Mutating a nanobody against a Flavobacteriia protein-tyrosine-phosphatase

Target phosphatase: MFFFSKSVYLIDFLDGITDIHNHILPGIDDGSPDIDTTLDMIRAMKSLGLKNCIATPHTMEDYYGNDQSKIKLVFNNTISELEATDGRGFIVSTASEYMMDSKLEQIVENNDYLCIHKNYLLTELSYFQRPDNLEELVFKMCQKGLVPILAHPERYRYIKSVDSFQDLKSRGFELQLNLLSLSKHYGEQAFQKSKLLLENGMYDCLGTDAHKVLHLEKIKEIKIKEKLTPQIKKLVENHKLRFSI

Starting nanobody: QVQLQESGGGLVQPGGSLRLSCAASGFTFGDYAMSWVRQAPGEGREWVSYIGPRGISTYYADSVKGRFTIARDNVKNTLYLLMDSLKSDDTAVYYCARPAYPSYPPDDEDGYDVWGQGTQVTVSS

Here is the predicted structure of the unmutated complex.
């Protein structure tokens, strides 16, 4: 064991927490295609030490025309199909991962959203361009008493500096680490940015963003430098304060 | 067989216009986002434009914004690039490409799972 390269498994810190970002519901987005895959993903999540999860299928105007009633229907059907399996009770509720597009603007205006827990709303941005109305939409969410969570902030190449991330947080965003970013799954830039944000204590919660079993298997193998243990423990504490379900 | 086939390239004078087409086959075209990517001689690939599956979301590189228009016809399974006010810097081989499903960053060529063969656009006086 080398003195400066000691590493620990990330999953050693995940025991008993709720996953708040995944694509586990079958046939509703680019995640799980069917119930058998959903059950395999549940088993893989259990092997990581996760207690349960909240499903968060995509809602995106151009891709996924999901609405509250469709998401709830798929969720209820999934729970019924899992009832007689070892997956029973693992998916405890459903929300959505909302693209910050024109559809989300209407959803917020009409109070037609699904929060993860309490008033936390999971959102994402386009990887291509920052939305022109980002600040206005965040302001409207905050006025309604919502806490917007920005998923995988490390993956947006157009958000570059710690100061830019701090500005987002000062406007009301909370930041959610995508665990796979620590493995270079999303490339070197996302990896380096995830380390930077972690080292600066910028993350408020975490998620798998799992679409398939392979993603969960990759998370199981993630090692982090032991010197980052305080930052990981703080992140897990922040997560548990928000999402003890 | 999943295929993309570009057409409509050619020689044009500066300030001119061209319309590129990309015929798609072998997959449900309306379920996928599409991009145009170009490669100038001796240079790497440059993302040009993106359109979502239903044609609602469109994005453009800064170098072409205001001059190029991406469009799609999901009944005809065809992607278009309408190019106006062409400059010599627009000379390149233009490819249509299908992004891997929606988590793909635009500048990662490994995130495109289908490529066309390309069509040459040359802007010269």
């Amino acid at each position: 064991m080398f003195f400066f390269s000691k590493s620990v498994y990330l999953i050693d810190f995940l025991d008993g927490i709720t996953d708040i970002h995944n694509h586990i519901l079958p046939g509703i987005d680019d995640g799980s295609p069917d119930i058998d895959t959903t059950l395999d993903m549940i088993r893989a999540m259990k092997s990581l030490g996760l207690k349960n999860c909240i499903a968060t299928p995509h809602t995106m105007e151009d891709y996924y025309g999901n609405d509250q009633s469709k998401i709830k229907l798929v969720f209820n059907n999934t729970i019924s199909e899992l009832e007689a399996t070892d997956g029973r009770g693992f998916i405890v509720s459903t929300a959505s991962e909302y693209m910050m597009d024109s559809k989300l603007e209407q959803i917020v205006e009409n109070n037609d959203y699904l929060c993860i827990h309490k008033n936390y709303l999971l959102t994402e941005l386009s990887y291509f361009q920052r939305p022109d109305n980002l600040e206005e939409l965040v302001f409207k969410m905050c006025q309604k008493g919502l806490v917007p969570i920005l998923a995988h902030p490390e993956r947006y190449r157009y958000i570059k500096s710690v100061d830019s991330f701090q500005d987002l947080k000062s406007r009301g965003f909370e930041l959610q680490l995508n665990l796979l970013s620590l493995s270079k799954h999303y490339g070197e830039q996302a990896f380096q940015k995830s380390k930077l944000l972690l080292e600066n204590g910028m993350y408020d919660c975490l998620g798998t963003d799992a679409h398939k079993v392979l993603h969960l298997e990759k998370i199981k193998e993630i090692k982090i430098k032991e010197k980052l243990t305080p930052q990981i423990k703080k992140l897990v504490e922040n997560h548990k304060l928000r999402f003890s379900i | 067989q999943v295929q993309l086939q570009e057409s409509g390239g050619g020689l044009v004078q500066p300030g001119g216009s061209l319309r590129l087409s990309c015929a798609a086959s072998g997959f449900t075209f309306g379920d996928y986002a599409m991009s145009w990517v170009r490669q100038a001689p001796g240079e790497g690939r440059e993302w040009v434009s993106y359109i979502g599956p239903r044609g609602i979301s469109t994005y453009y590189a800064d170098s072409v914004k205001g001059r190029f228009t991406i469009a799609r016809d999901n009944v005809k399974n065809t992607l278009y690039l309408l190019m106006d006010s062409l400059k010599s810097d627009d000379t390149a081989v233009y490819y249509c490409a299908r992004p891997a499903y929606p988590s793909y960053p635009p500048d990662d060529e490994d995130g495109y799972d289908v490529w066309g063969q390309g069509t040459q656009v040359t802007v010269s006086s």

The site consisted mostly of target loops, with an acidic stretch at Glu61 and Asp62, aromatic rings at Tyr63, Tyr127 and Phe128, and a basic patch formed by Arg157 and the helical Arg155. The nanobody's CDR2 gathered around target Asp62, while framework Trp47 joined residues of CDR2 and CDR3 against target Phe128. CDR3 also reached the two arginines. Numbering is sequential along each chain and follows no antibody scheme. All structures and outcomes here were computed, and none was checked by experiment.

With the starting nanobody as the working design, the first mutant was Ile56Gly + Ser103Gly. In CDR2, Ile56 lay against target Glu61 and Asp62 and hydrogen-bonded to Asp62 through its backbone. In CDR3, Ser103 touched target Tyr127, and its backbone bonded to target Arg155. The pair ranked far worse. The model could not place this mutant reliably, so its contacts were unknown. Two glycines may have removed packing and loosened both loops.

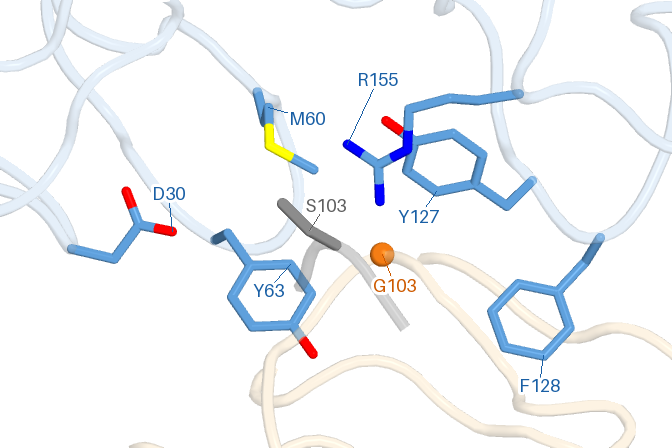
Ser103Gly laid onto the earlier pose near target Tyr127, Phe128 and Arg155, with the old side chain gray, the new residue orange and target residues blue. These views use one predicted model apiece and draw its polar contacts as dashes; the description keeps to bonds found in a majority of the models.

Ile56Asn + Pro106Tyr changed the same isoleucine along with a CDR3 proline that rested on target Phe128. The calculation disfavored this mutant, and no dependable pose emerged. Asparagine offers less nonpolar surface than isoleucine, and tyrosine is bulkier than proline and restrains the backbone less, so either mutation could have been responsible.

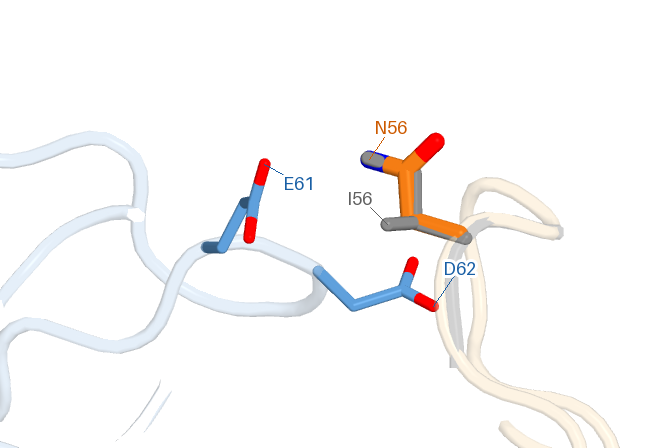
Ile56Asn laid onto the earlier pose beside target Glu61 and Asp62.

In Gly55Tyr + Pro102Ile, the CDR2 glycine had only grazed target Asp62, whereas the CDR3 proline had sat against target Asp30, Tyr63 and Tyr64. By the model, the mutant was much less likely to bind. Its position on the target was uncertain. Glycine and proline both have unusual backbone preferences, and replacing them may have reshaped the loops.

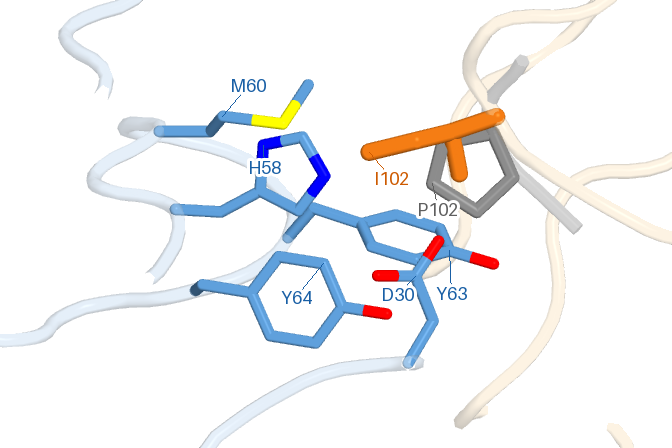
Pro102Ile with target Asp30, Met60, Tyr63 and Tyr64.

Pro99Leu altered a residue near the start of CDR3 that had no consistent contact with the target. It was predicted to be advantageous and entered the working design. Leu99 joined the side chains around target Phe128, and binder Arg54 gained a hydrogen bond to the backbone of target Glu61. Leucine reaches farther than proline and probably helped bury the hydrophobic ring.

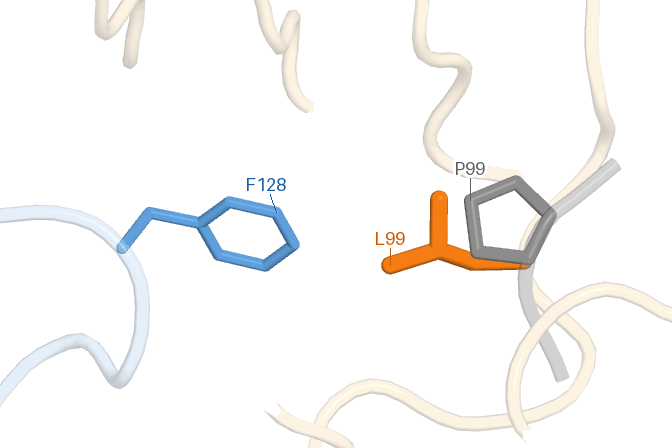
Pro99Leu beside target Phe128.

Gly52Ala added a methyl group in CDR2, where the glycine had made only faint contact with target Asp62. The mutant ranked far worse than the working design. Ala52 pressed against that aspartate, but binder Arg54 and Ile56 lost their backbone hydrogen bonds to it, and Arg54 lost its packing there too. The methyl probably took up room the carboxylate needed to approach the loop's backbone, so one new contact came at the cost of several others.

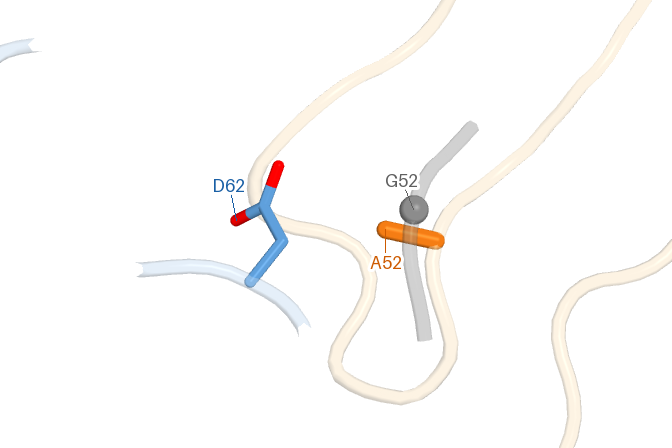
Gly52Ala beside target Asp62.

Gly55Tyr was then tried alone, again replacing the glycine at the fringe of target Asp62. It was predicted to be severely damaging and yielded no trustworthy pose. The tyrosine was thus poorly accepted even with binder Pro102 intact. This turn may need glycine's backbone freedom, or may lack space for a ring.

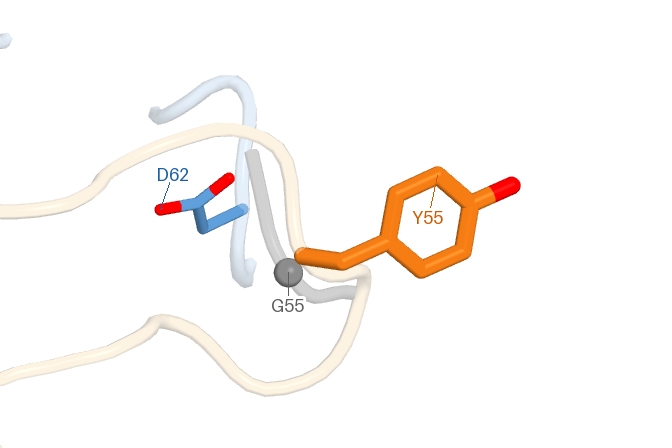
Gly55Tyr beside target Asp62.

Ala100Val + Pro105Gly changed two CDR3 residues: the alanine had no lasting target contact, and the proline leaned on target Arg157. The calculation favored the pair, and both were carried forward. Val100 still made no steady contact, and Gly105 only brushed target Tyr127 and Phe128. Their neighbors rearranged, however. Binder Tyr101 gained target Met60 and Tyr63, and binder Pro102 traded target Tyr63 for Tyr127, while binder Ala33 and Tyr59 each lost a contact. The benefit may have come from how the loop settled, though neither mutation could be credited alone.

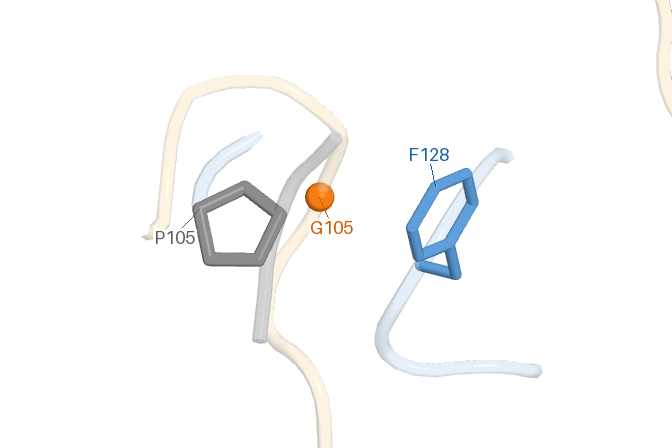
Pro105Gly near target Phe128, with the old binder laid onto the new pose.

Ile56Lys put a positive charge in place of the isoleucine lying against target Glu61 and Asp62. This mutant ranked better and became the working design. Lys56 kept both contacts and the backbone hydrogen bond, and binder Arg54 now touched target Tyr63. Lysine's long hydrocarbon stem probably preserved the packing while its charge complemented the acidic loop, although no salt bridge was seen.

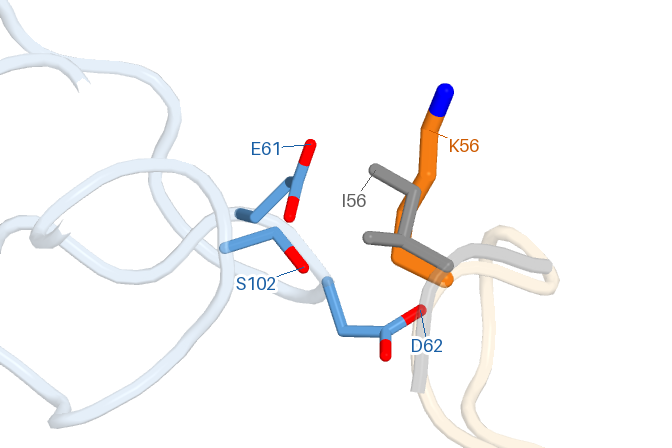
Ile56Lys with target Glu61, Asp62 and Ser102.

Ser35Thr + Lys56Asn replaced that lysine together with a CDR1 serine that scarcely reached target Phe128. The combination was strongly disfavored by the calculation. Thr35 made fuller contact with the phenylalanine and Asn56 added a hydrogen bond to target Asp62, but binder Arg54 and Tyr101 both lost hold of target Tyr63. Those losses and the missing positive charge may have outweighed the gains.

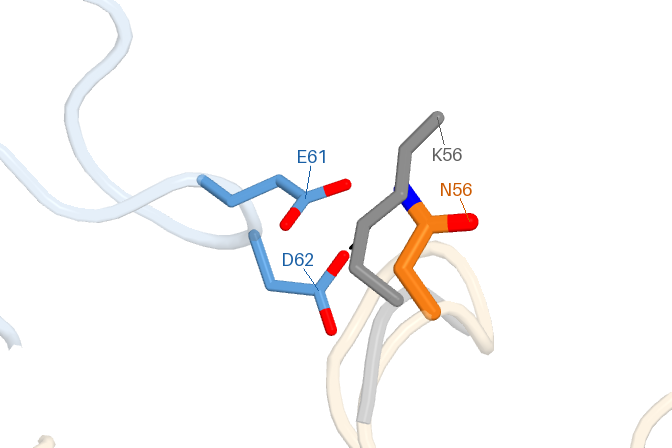
Lys56Asn beside target Glu61 and Asp62.

Next came Ser57Thr + Gly105Glu. The CDR2 serine had bonded to target Asp62 through both backbone and side chain, and the CDR3 glycine had lightly touched target Tyr127 and Phe128. The model judged the mutant far less likely to bind. Glu105 formed a salt bridge with target Arg155, but Thr57 kept only the backbone bond, the pose shifted, and binder Arg54 left target Tyr63. Either the lost hydroxyl bond or displacement by the glutamate could explain the result.

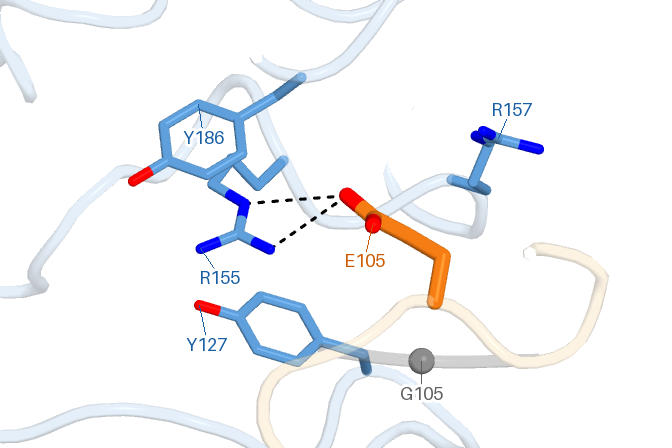
Gly105Glu near target Tyr127, Arg155 and Arg157, with the old binder laid onto the new pose.

Tyr104Ile replaced a CDR3 ring that, in the working design, lay against target Tyr127 and Arg157 and hydrogen-bonded to target Arg155. The mutation was predicted to be highly damaging. Ile104 made only glancing contact with target Tyr127 and Phe128, and binder Ser57 lost its side-chain bond to target Asp62. A shorter, branched residue presumably could not supply the flat face and hydroxyl that suit an aromatic, arginine-rich patch.

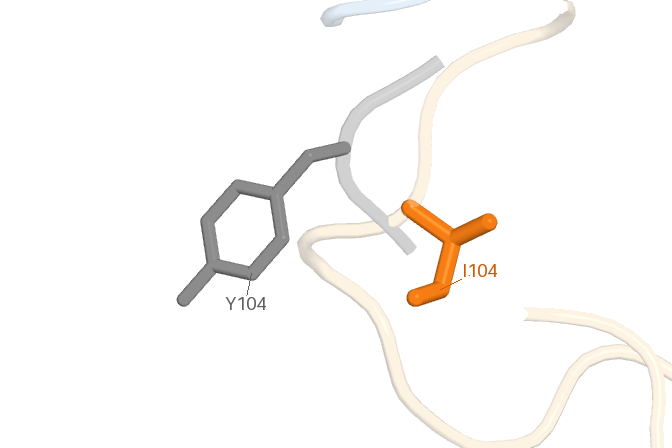
Tyr104Ile, with the old binder laid onto the new pose and no target residue close enough to be drawn.

Tyr59Phe removed the hydroxyl from a CDR2 residue resting on target Phe128 and Gln129. It was predicted to be tolerated, ranking about level with the working design, which kept its tyrosine. Phe59 held both contacts and added target Ser126, suggesting that the ring did most of the work here.

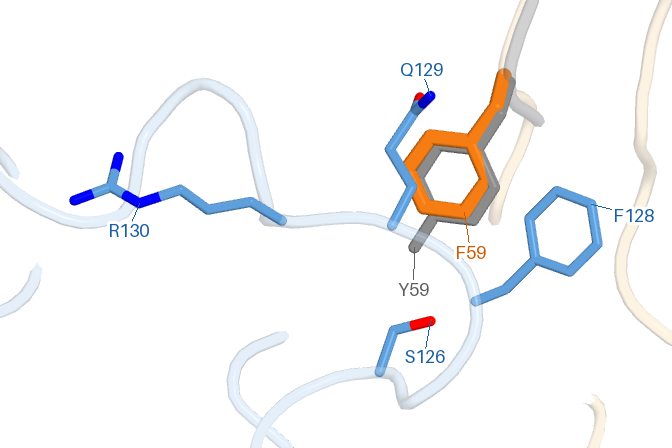
Tyr59Phe with target Ser126, Phe128 and Gln129.

Ser103Phe enlarged a CDR3 residue that by now sat against target Phe128 and shared a backbone-to-backbone hydrogen bond with it. The mutant ranked much worse. Phe103 touched target Tyr63 and Phe128, but the backbone bond disappeared, and binder Tyr101 and Pro102 both came away from target Tyr127. The added bulk probably kept the two backbones apart.

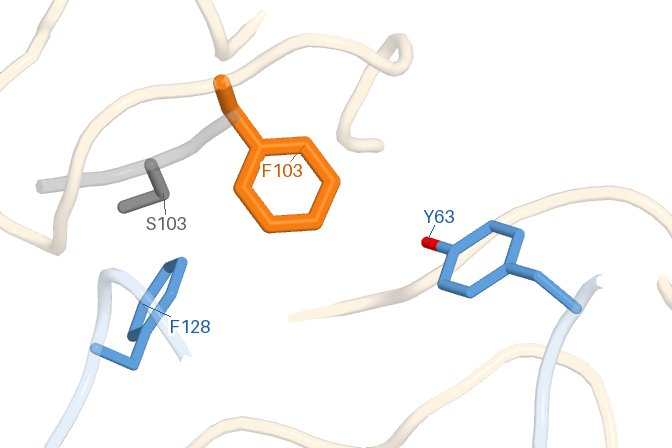
Ser103Phe with target Tyr63 and Phe128.

Tyr104Glu + Asp108Glu changed the tyrosine that contacted target Tyr127 and both arginines, plus a CDR3 aspartate that formed a salt bridge with target Arg157. The calculation heavily disfavored the pair. The pose shifted, with Glu104 forming a salt bridge to target Lys212 and a hydrogen bond to target His215, while Glu108 hardly reached target Arg157. Negative charge near a basic patch was apparently no substitute for fit, although the two mutations' effects could not be separated.

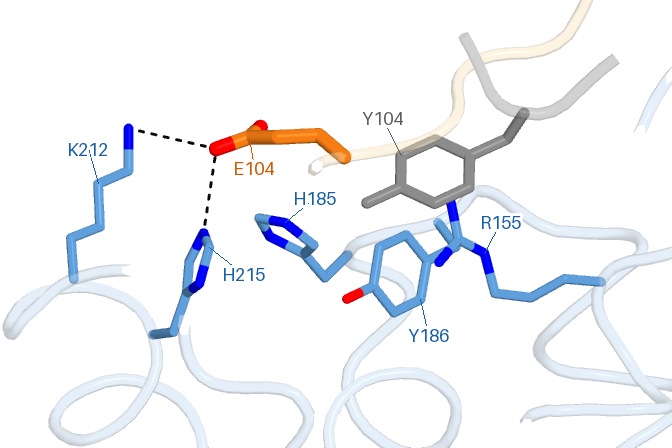
Tyr104Glu near target Arg155, Lys212 and His215, with the old binder laid onto the new pose.

The best design overall carried Ile56Lys + Pro99Leu + Ala100Val + Pro105Gly. It ranked far better than the starting nanobody, and its interface was predicted with confidence.

Final nanobody: QVQLQESGGGLVQPGGSLRLSCAASGFTFGDYAMSWVRQAPGEGREWVSYIGPRGKSTYYADSVKGRFTIARDNVKNTLYLLMDSLKSDDTAVYYCARLVYPSYGPDDEDGYDVWGQGTQVTVSS

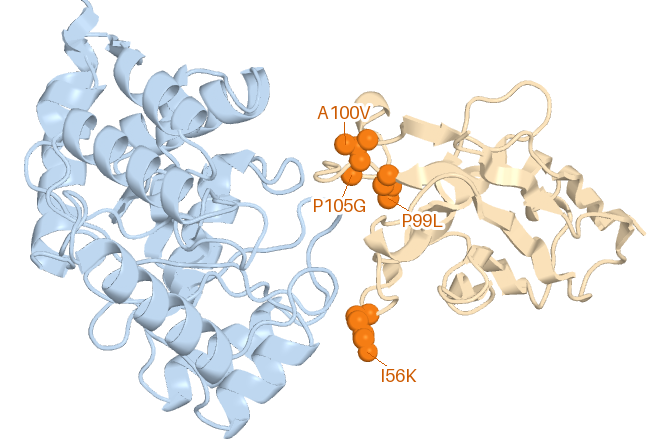
The whole final complex, with the target pale blue, the binder pale orange and side chains that differ from the start shown as orange spheres.

At the target's acidic loop, the predictions favored a CDR2 that held target Asp62 through the backbone of binder residues 54 to 57 and the hydroxyl of Ser57, with glycines at 52 and 55 and a long, positive side chain at 56. Around target Phe128, they favored a hydrophobic enclosure of binder Trp47, Tyr50, Leu99, Pro106 and either tyrosine or phenylalanine at 59, with a small serine at 103 allowing the backbones to meet. Binder Tyr101 and Pro102 covered target Tyr127, while Tyr104 and Asp108 engaged the target's arginines, in a loop that ranked better with Val100 and Gly105 together. The changes to avoid, by the model, were added bulk at binder positions 52, 55 or 103, loss of the tyrosine at 104, and new polar contacts gained at the expense of the existing fit.